# Designing an antibody Fv against a PUM-HD domain-containing protein

The target was a PUM-HD domain-containing protein from Pentapetalae.

Target sequence (residues written without a prefix): MKLASSGGEPCIKKFLEYDIIPELFKMMQSTIAELQDSAYTTLHQMLFGNGGVLILQRILQMGIIERLAHSIDSSKSMKTREVNVHCVLDIVELGNKACLERMFSLQLVEKLVSIEKASGGSGETLVGLLKGMDRCKNLSTAERRVMKQQVVRKVRATLKGYKFEAQILAAVDACVSEGSKGASSSASGRRRK

Starting Fv (heavy chain H: and light chain L:, each numbered sequentially): VH: EVQLQQSGPELVRPGASMKISCKASGYDFTDHYLNWVKQSHGKNLEWIGLIDPDFEIASYNQKFKGKATLTVDKSSSTAYMELLSLTSEDSAVYYCARGGPLFSYTDGLDYWGQGTTLTVSS VL: QAVVTQESALTTSPGETVTLTCRSSTGFVGDSNDVNWVQEKPDHLFTGLIGGNNKRVPGVPARFSGSLIGDKAALTITGAQTEDEAIYFCALIEIRLVVFGGGTKLTVL

All structures and binding effects described here were predicted by computation, and none was measured.

## H:Asp52Thr and H:Ala58Leu

Both positions lay in CDR-H2 of the starting design, the first baseline. H:Asp52 grazed His44 and His86, while H:Ala58 grazed Ser5 and Phe48. Adding these changes was predicted to make binding far weaker, and they were dropped. The mutant could not be placed reliably on the target, and such faint original contacts did not explain why.

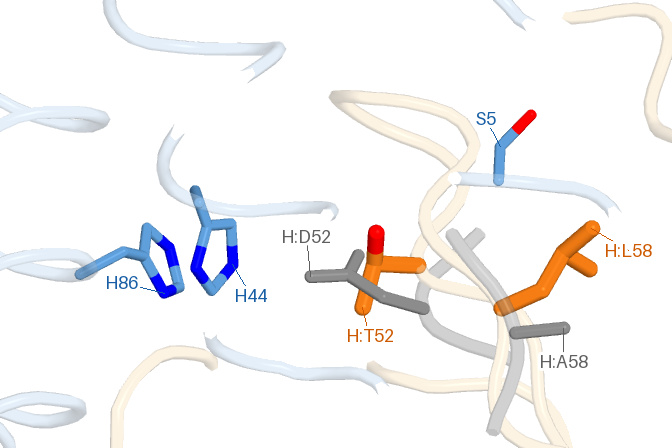
H:Asp52Thr and H:Ala58Leu with Ser5, His44 and His86, showing old side chains in gray, new ones in orange and target residues in blue. Only one of the repeated predictions is pictured each time, with dashes for its possible hydrogen bonds; some don't hold up in repeat predictions, and the text doesn't count them.

## H:Leu102Arg and L:Asp31Glu

H:Leu102 in CDR-H3 only brushed His86, whereas L:Asp31 in CDR-L1 formed a salt bridge with Arg144. The pair was computed to be strongly stabilizing for binding and became the baseline.

H:Arg102 formed a salt bridge with Glu82, and L:Asp34 gained one with Lys131, although L:Glu31 lost the bridge to Arg144. Giving the acidic Glu82 a positive partner was a plausible source of the gain, but neither change was tested alone.

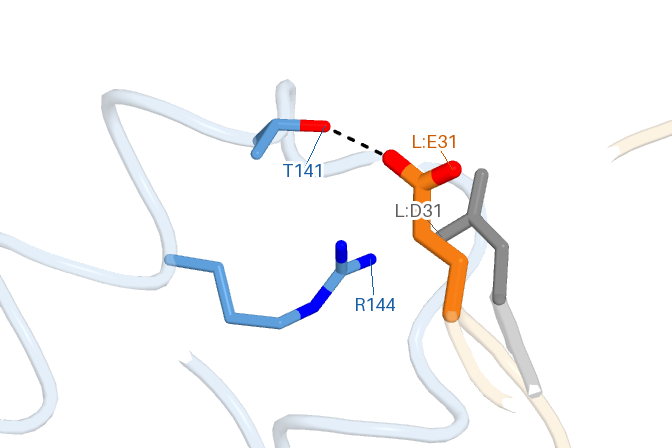
L:Asp31Glu with Thr141 and Arg144.

## H:Tyr33Glu and H:Leu50Ile

H:Tyr33 in CDR-H1 lightly touched Phe48 and His86, and H:Leu50 in CDR-H2 rested against Phe48. The predicted verdict was greatly reduced binding, so the baseline stood. No dependable binding arrangement emerged. A charge beside the nonpolar Phe48 ring may have been costly, or isoleucine's earlier branch may have spoiled the fit.

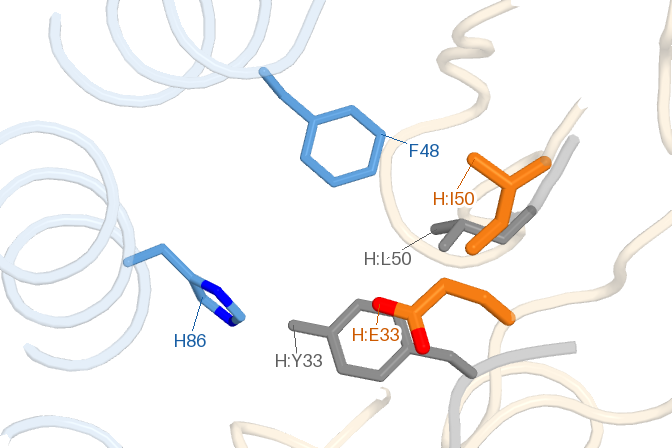
H:Tyr33Glu and H:Leu50Ile with Phe48 and His86.

## H:Phe103Tyr and L:Ser32Thr

H:Phe103 in CDR-H3 nestled against Val85, His86, Leu89, Glu124 and Thr125. L:Ser32 in CDR-L1 skimmed Asp134, Arg135 and Lys137. Against the baseline, the mutant was modelled to bind better, and both changes were kept.

H:Tyr103 retained the same neighbors, L:Thr32 remained peripheral, and L:Phe28 now met Arg192. Tyrosine may have suited this partly polar site by keeping the ring while adding a hydroxyl, though the contacts did not settle which change helped.

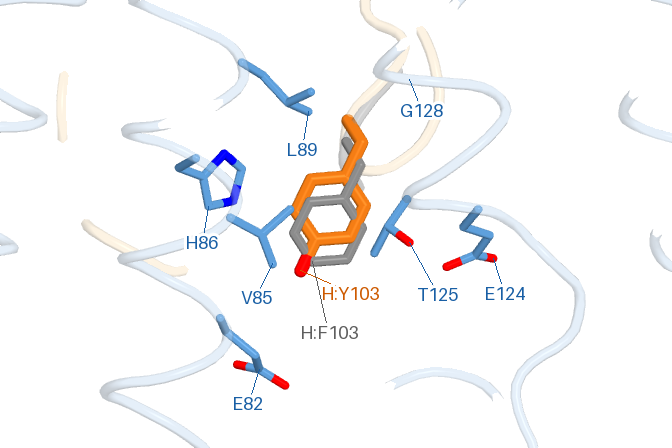
H:Phe103Tyr with Val85, His86, Leu89, Glu124 and Thr125.

## H:Tyr103Thr and H:Thr106Trp

Within CDR-H3, H:Tyr103 covered the patch around Leu89, while H:Thr106 lay against Arg135 and hydrogen-bonded to it. Adding these changes was expected to weaken binding severely, and neither was retained.

H:Thr103 made a hydrogen bond to Glu124 but gave up the ring's packing. H:Trp106 still touched Arg135, yet both it and H:Tyr105 lacked the former hydrogen bonds to that residue. One new polar contact probably could not repay these losses.

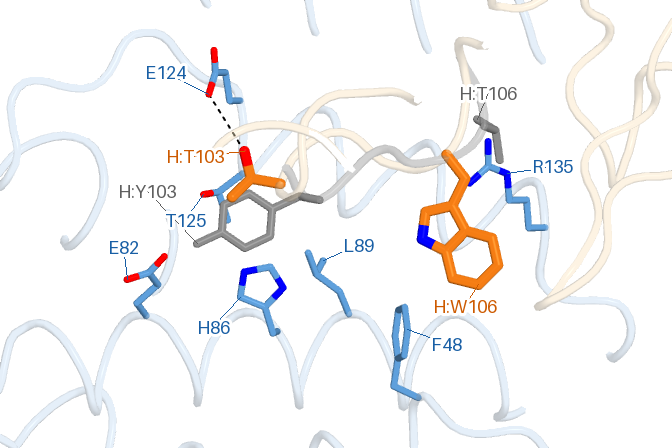
H:Tyr103Thr and H:Thr106Trp with His86, Leu89, Glu124 and Arg135.

## H:Ile57Val and H:Thr106Ser

H:Ile57 in CDR-H2 sat against His44, Gln45 and Phe48, and H:Thr106 held its hydrogen bond to Arg135. This variant was predicted to stabilize binding and replaced the baseline.

Each side chain lost a methyl group but kept its contacts, while L:Ile95 stopped touching Arg135. Slightly smaller residues may have fitted more comfortably, but no new contact accounted for the improvement.

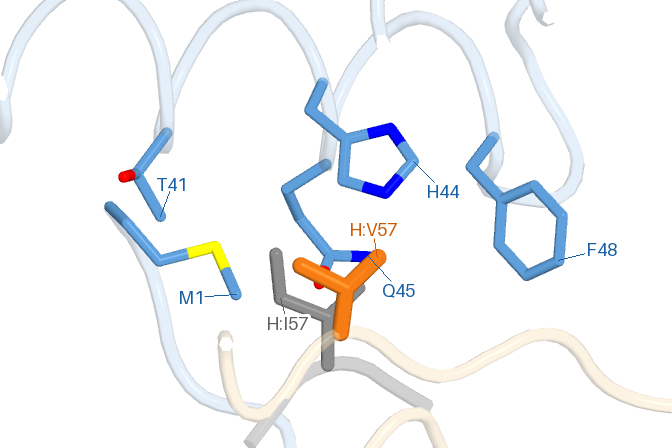
H:Ile57Val with His44, Gln45 and Phe48.

## H:Val57Thr and L:Ile95Arg

H:Val57 contacted His44, Gln45 and Phe48, while L:Ile95 in CDR-L3 leaned on Glu93. The computed verdict was sharply reduced binding, and the pair was discarded.

L:Arg95 reached Asp90 with a salt bridge and hydrogen-bonded to the Leu47 backbone, but the Fv shifted. H:Thr57 kept only Gln45, and H:Ser59 lost its hydrogen bond to the Phe48 backbone. L:Arg96 already served Asp90 in the baseline, so a second arginine may have crowded the site.

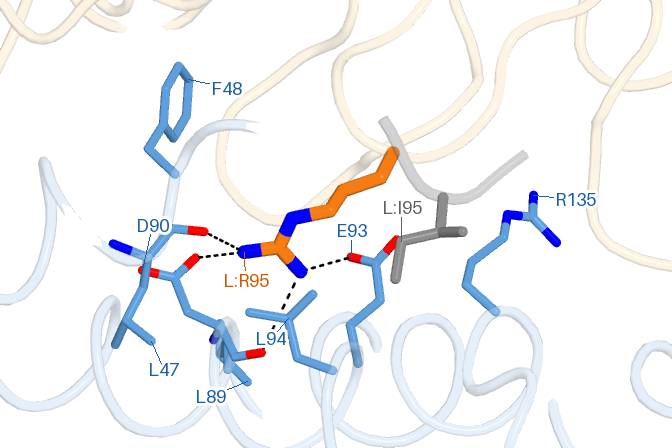
L:Ile95Arg with Leu47, Asp90, Glu93 and Leu94.

## H:Tyr33Trp and H:Ser104Ala

H:Tyr33 now just grazed His86, and H:Ser104 in CDR-H3 made faint contact with Glu124, Val127, Gly128 and Lys131. Predicted binding was far worse than the baseline's, so these changes were set aside.

H:Trp33 reached Phe48 and H:Ala104 met Lys131. However, H:Tyr105 lost its packing with Phe48 and Glu93, and H:Ser59 lost its hydrogen bond to Phe48. The larger ring may have displaced useful neighbors, although removing the serine hydroxyl could also have mattered.

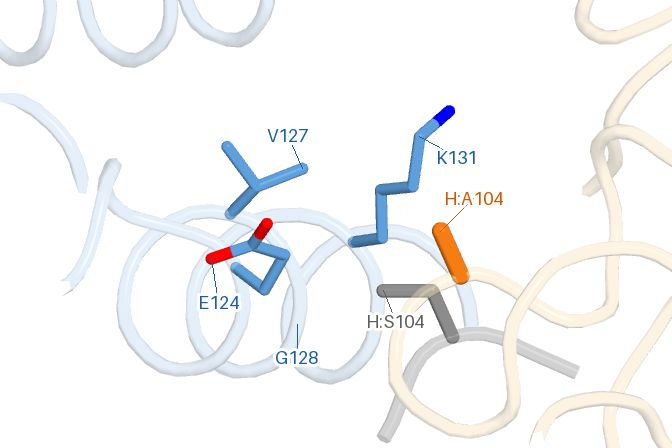
H:Ser104Ala with Glu124, Val127, Gly128 and Lys131.

## H:Ser59Leu and L:Ile95Phe

H:Ser59 in CDR-H2 touched Phe48 and hydrogen-bonded to its backbone, while L:Ile95 contacted Glu93. Adding the two changes made little difference to predicted binding, and the baseline remained.

H:Leu59 kept the packing without the hydrogen bond, and framework residues H:Tyr60 and H:Lys65 let go of Asn50. L:Phe95 extended to Leu94, so added nonpolar contact perhaps offset those losses.

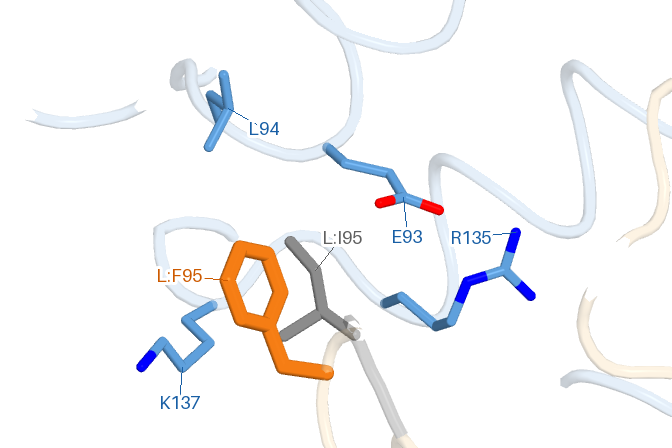
L:Ile95Phe with Glu93 and Leu94.

## H:Asp52Leu and H:Val57Thr

H:Asp52 lay at the fringe of His44 and His86, near the contacts of H:Val57 with His44, Gln45 and Phe48. The variant was computed to be neutral for binding and was not adopted.

H:Leu52 stayed marginal, while H:Thr57 preserved valine's packing and added a hydrogen bond to His44. Threonine could therefore be tolerated here, suggesting that L:Ile95Arg had been the more disruptive member of the earlier pair.

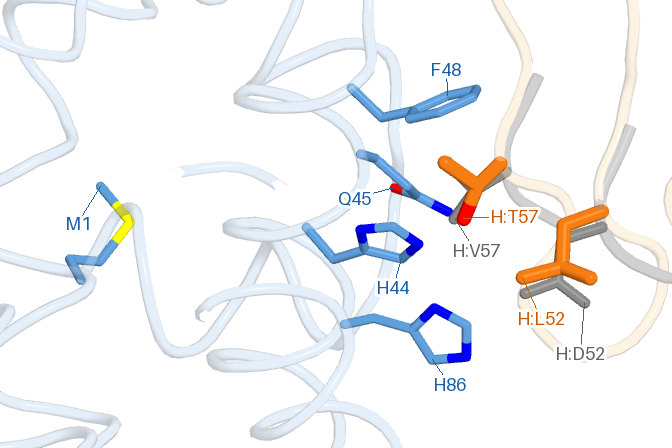
H:Asp52Leu and H:Val57Thr with His44, Gln45, Phe48 and His86.

## H:Asp52Ser and H:Val57Leu

The same two CDR-H2 residues were changed, H:Asp52 beside the histidines and H:Val57 against His44, Gln45 and Phe48. The predicted verdict was reduced binding, leaving the baseline in place.

H:Ser52 made no lasting contact. H:Leu57 kept valine's partners, but H:Phe55 slipped from Lys79 and Glu82, and H:Ser59 lost its hydrogen bond to Phe48. Unlike isoleucine, valine and threonine, leucine does not branch at the beta carbon, and that shape may have nudged the loop.

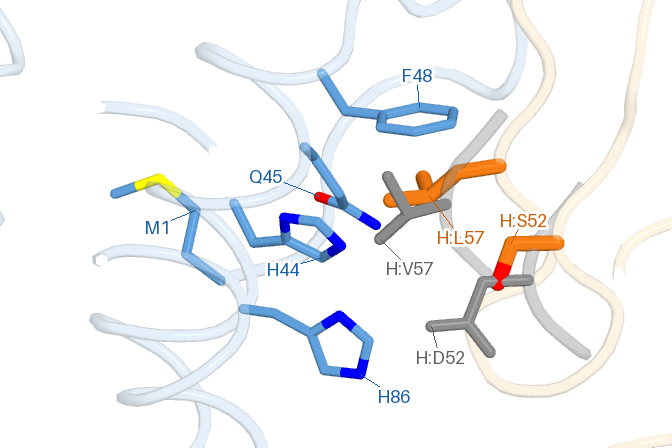
H:Asp52Ser and H:Val57Leu with His44, Gln45, Phe48 and His86.

## L:Asp34Tyr and L:Arg96Asn

L:Asp34 in CDR-L1 formed a salt bridge with Lys131. L:Arg96 in CDR-L3 bridged to Asp90 and Glu93, rested on Phe48, and hydrogen-bonded to the Leu47 and Phe48 backbones. Modelled binding was about equivalent to the baseline's, and neither change went forward.

The salt bridges at both positions disappeared. L:Tyr34 instead spread across Lys131, Asp134 and Arg135, hydrogen-bonding to Asp134, while L:Asn96 kept the Phe48 backbone bond and touched Asn50. These contacts may have compensated, particularly since salt bridges carry a cost in shedding water.

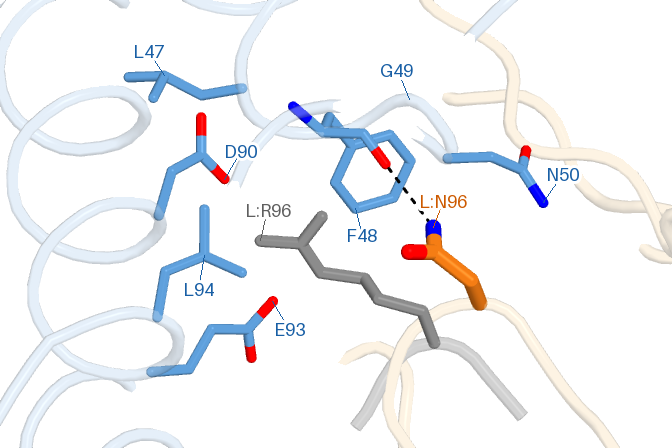
L:Arg96Asn with Leu47, Phe48, Asn50, Asp90 and Glu93.

## H:Phe55Ile and L:Asp34Arg

H:Phe55 in CDR-H2 lay across Lys79, Glu82, Val83 and His86, while L:Asp34 paired with Lys131. Adding these changes was predicted to make binding much weaker, so they were abandoned.

The mutant's position on the target was too uncertain to interpret. Isoleucine probably could not cover the ring's broad footprint, and arginine may have been repelled by Lys131 and Arg135. Either could have been responsible.

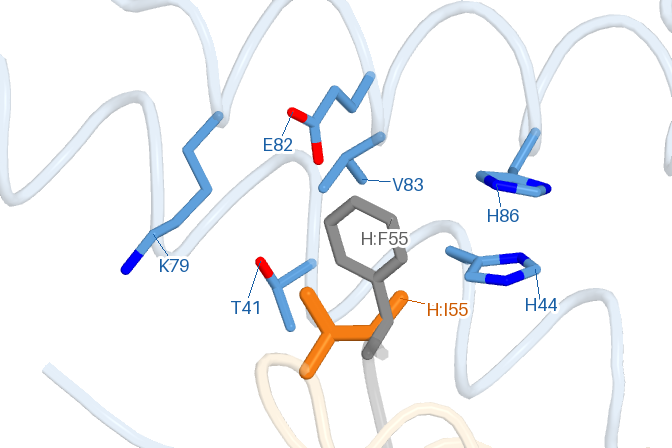
H:Phe55Ile with Lys79, Glu82, Val83 and His86.

## H:Asp54Asn and L:Ile95Phe

H:Asp54 in CDR-H2 sat close to the similarly charged Glu82, and L:Ile95 touched Glu93. The variant was predicted to be neutral for binding, and the baseline was retained.

H:Asn54 replaced the repulsion with a hydrogen bond, and L:Phe95 also reached Leu94 and Lys137. Meanwhile, Arg135 gained a salt bridge with L:Asp34 but lost its hydrogen bond to H:Tyr105 and its packing with H:Ser106. The gains and losses may have cancelled.

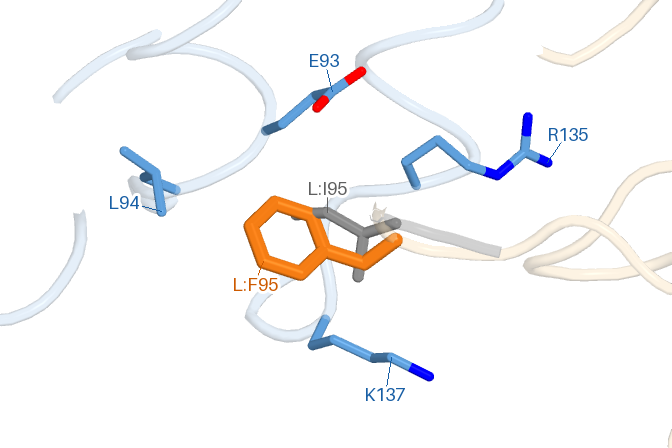
L:Ile95Phe with Glu93, Leu94 and Lys137.

## L:Phe28Tyr and L:Arg56Thr

L:Phe28 in CDR-L1 rested against Arg190 and Arg192 in the target's tail, whereas L:Arg56 in CDR-L2 had no consistent partner. The computed verdict was essentially unchanged binding, and the pair was not kept. Neither new residue held a contact, suggesting that the probably flexible tail contributed little.

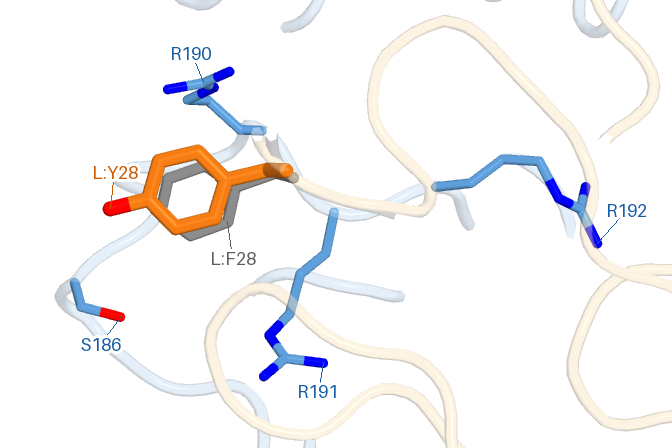
L:Phe28Tyr with Arg190 and Arg192.

## What the predictions favored

The best design combined H:Ile57Val, H:Leu102Arg, H:Phe103Tyr, H:Thr106Ser, L:Asp31Glu and L:Ser32Thr. It was predicted to bind far better than the start, with a confidently modelled interface.

Final Fv: VH: EVQLQQSGPELVRPGASMKISCKASGYDFTDHYLNWVKQSHGKNLEWIGLIDPDFEVASYNQKFKGKATLTVDKSSSTAYMELLSLTSEDSAVYYCARGGPRYSYSDGLDYWGQGTTLTVSS VL: QAVVTQESALTTSPGETVTLTCRSSTGFVGETNDVNWVQEKPDHLFTGLIGGNNKRVPGVPARFSGSLIGDKAALTITGAQTEDEAIYFCALIEIRLVVFGGGTKLTVL

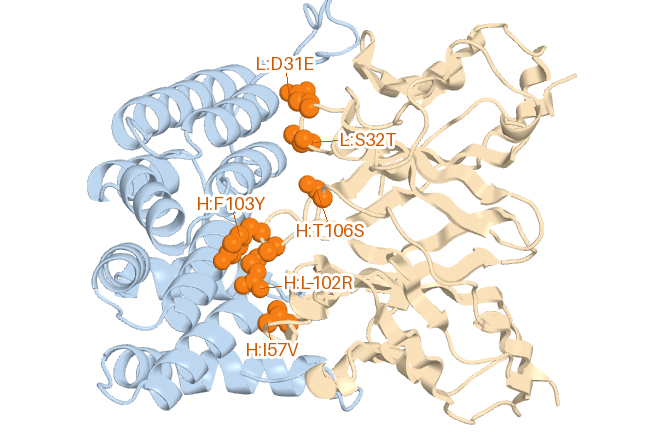
The final complex, with the target in pale blue, the binder in pale orange and side chains that differ from the start as orange spheres.

Because every mutant carried two changes, preferences at single positions remained inferences. The predictions favored aromatic rings at H:55 and H:103, covering the helical surface around His86, with arginine at H:102 to meet Glu82. Around Phe48, they favored retaining H:Tyr33 and H:Leu50, with a compact, beta-branched residue at H:57. Arg135 suited H:Tyr105 and a small hydroxyl-bearing side chain at H:106.

In the light chain, L:Asp34, L:Glu94 and L:Arg96 complemented Lys131, Lys137 and the Asp90/Glu93 pair, respectively, although tyrosine at L:34 together with asparagine at L:96 was tolerated. L:95 accepted isoleucine or phenylalanine.

The predictions disfavored mutants that removed the rings at H:55 or H:103, put glutamate or tryptophan at H:33, enlarged H:106, or placed arginine at L:34 or L:95. They favored pairing the target's charges while preserving the packing around Phe48 and His86.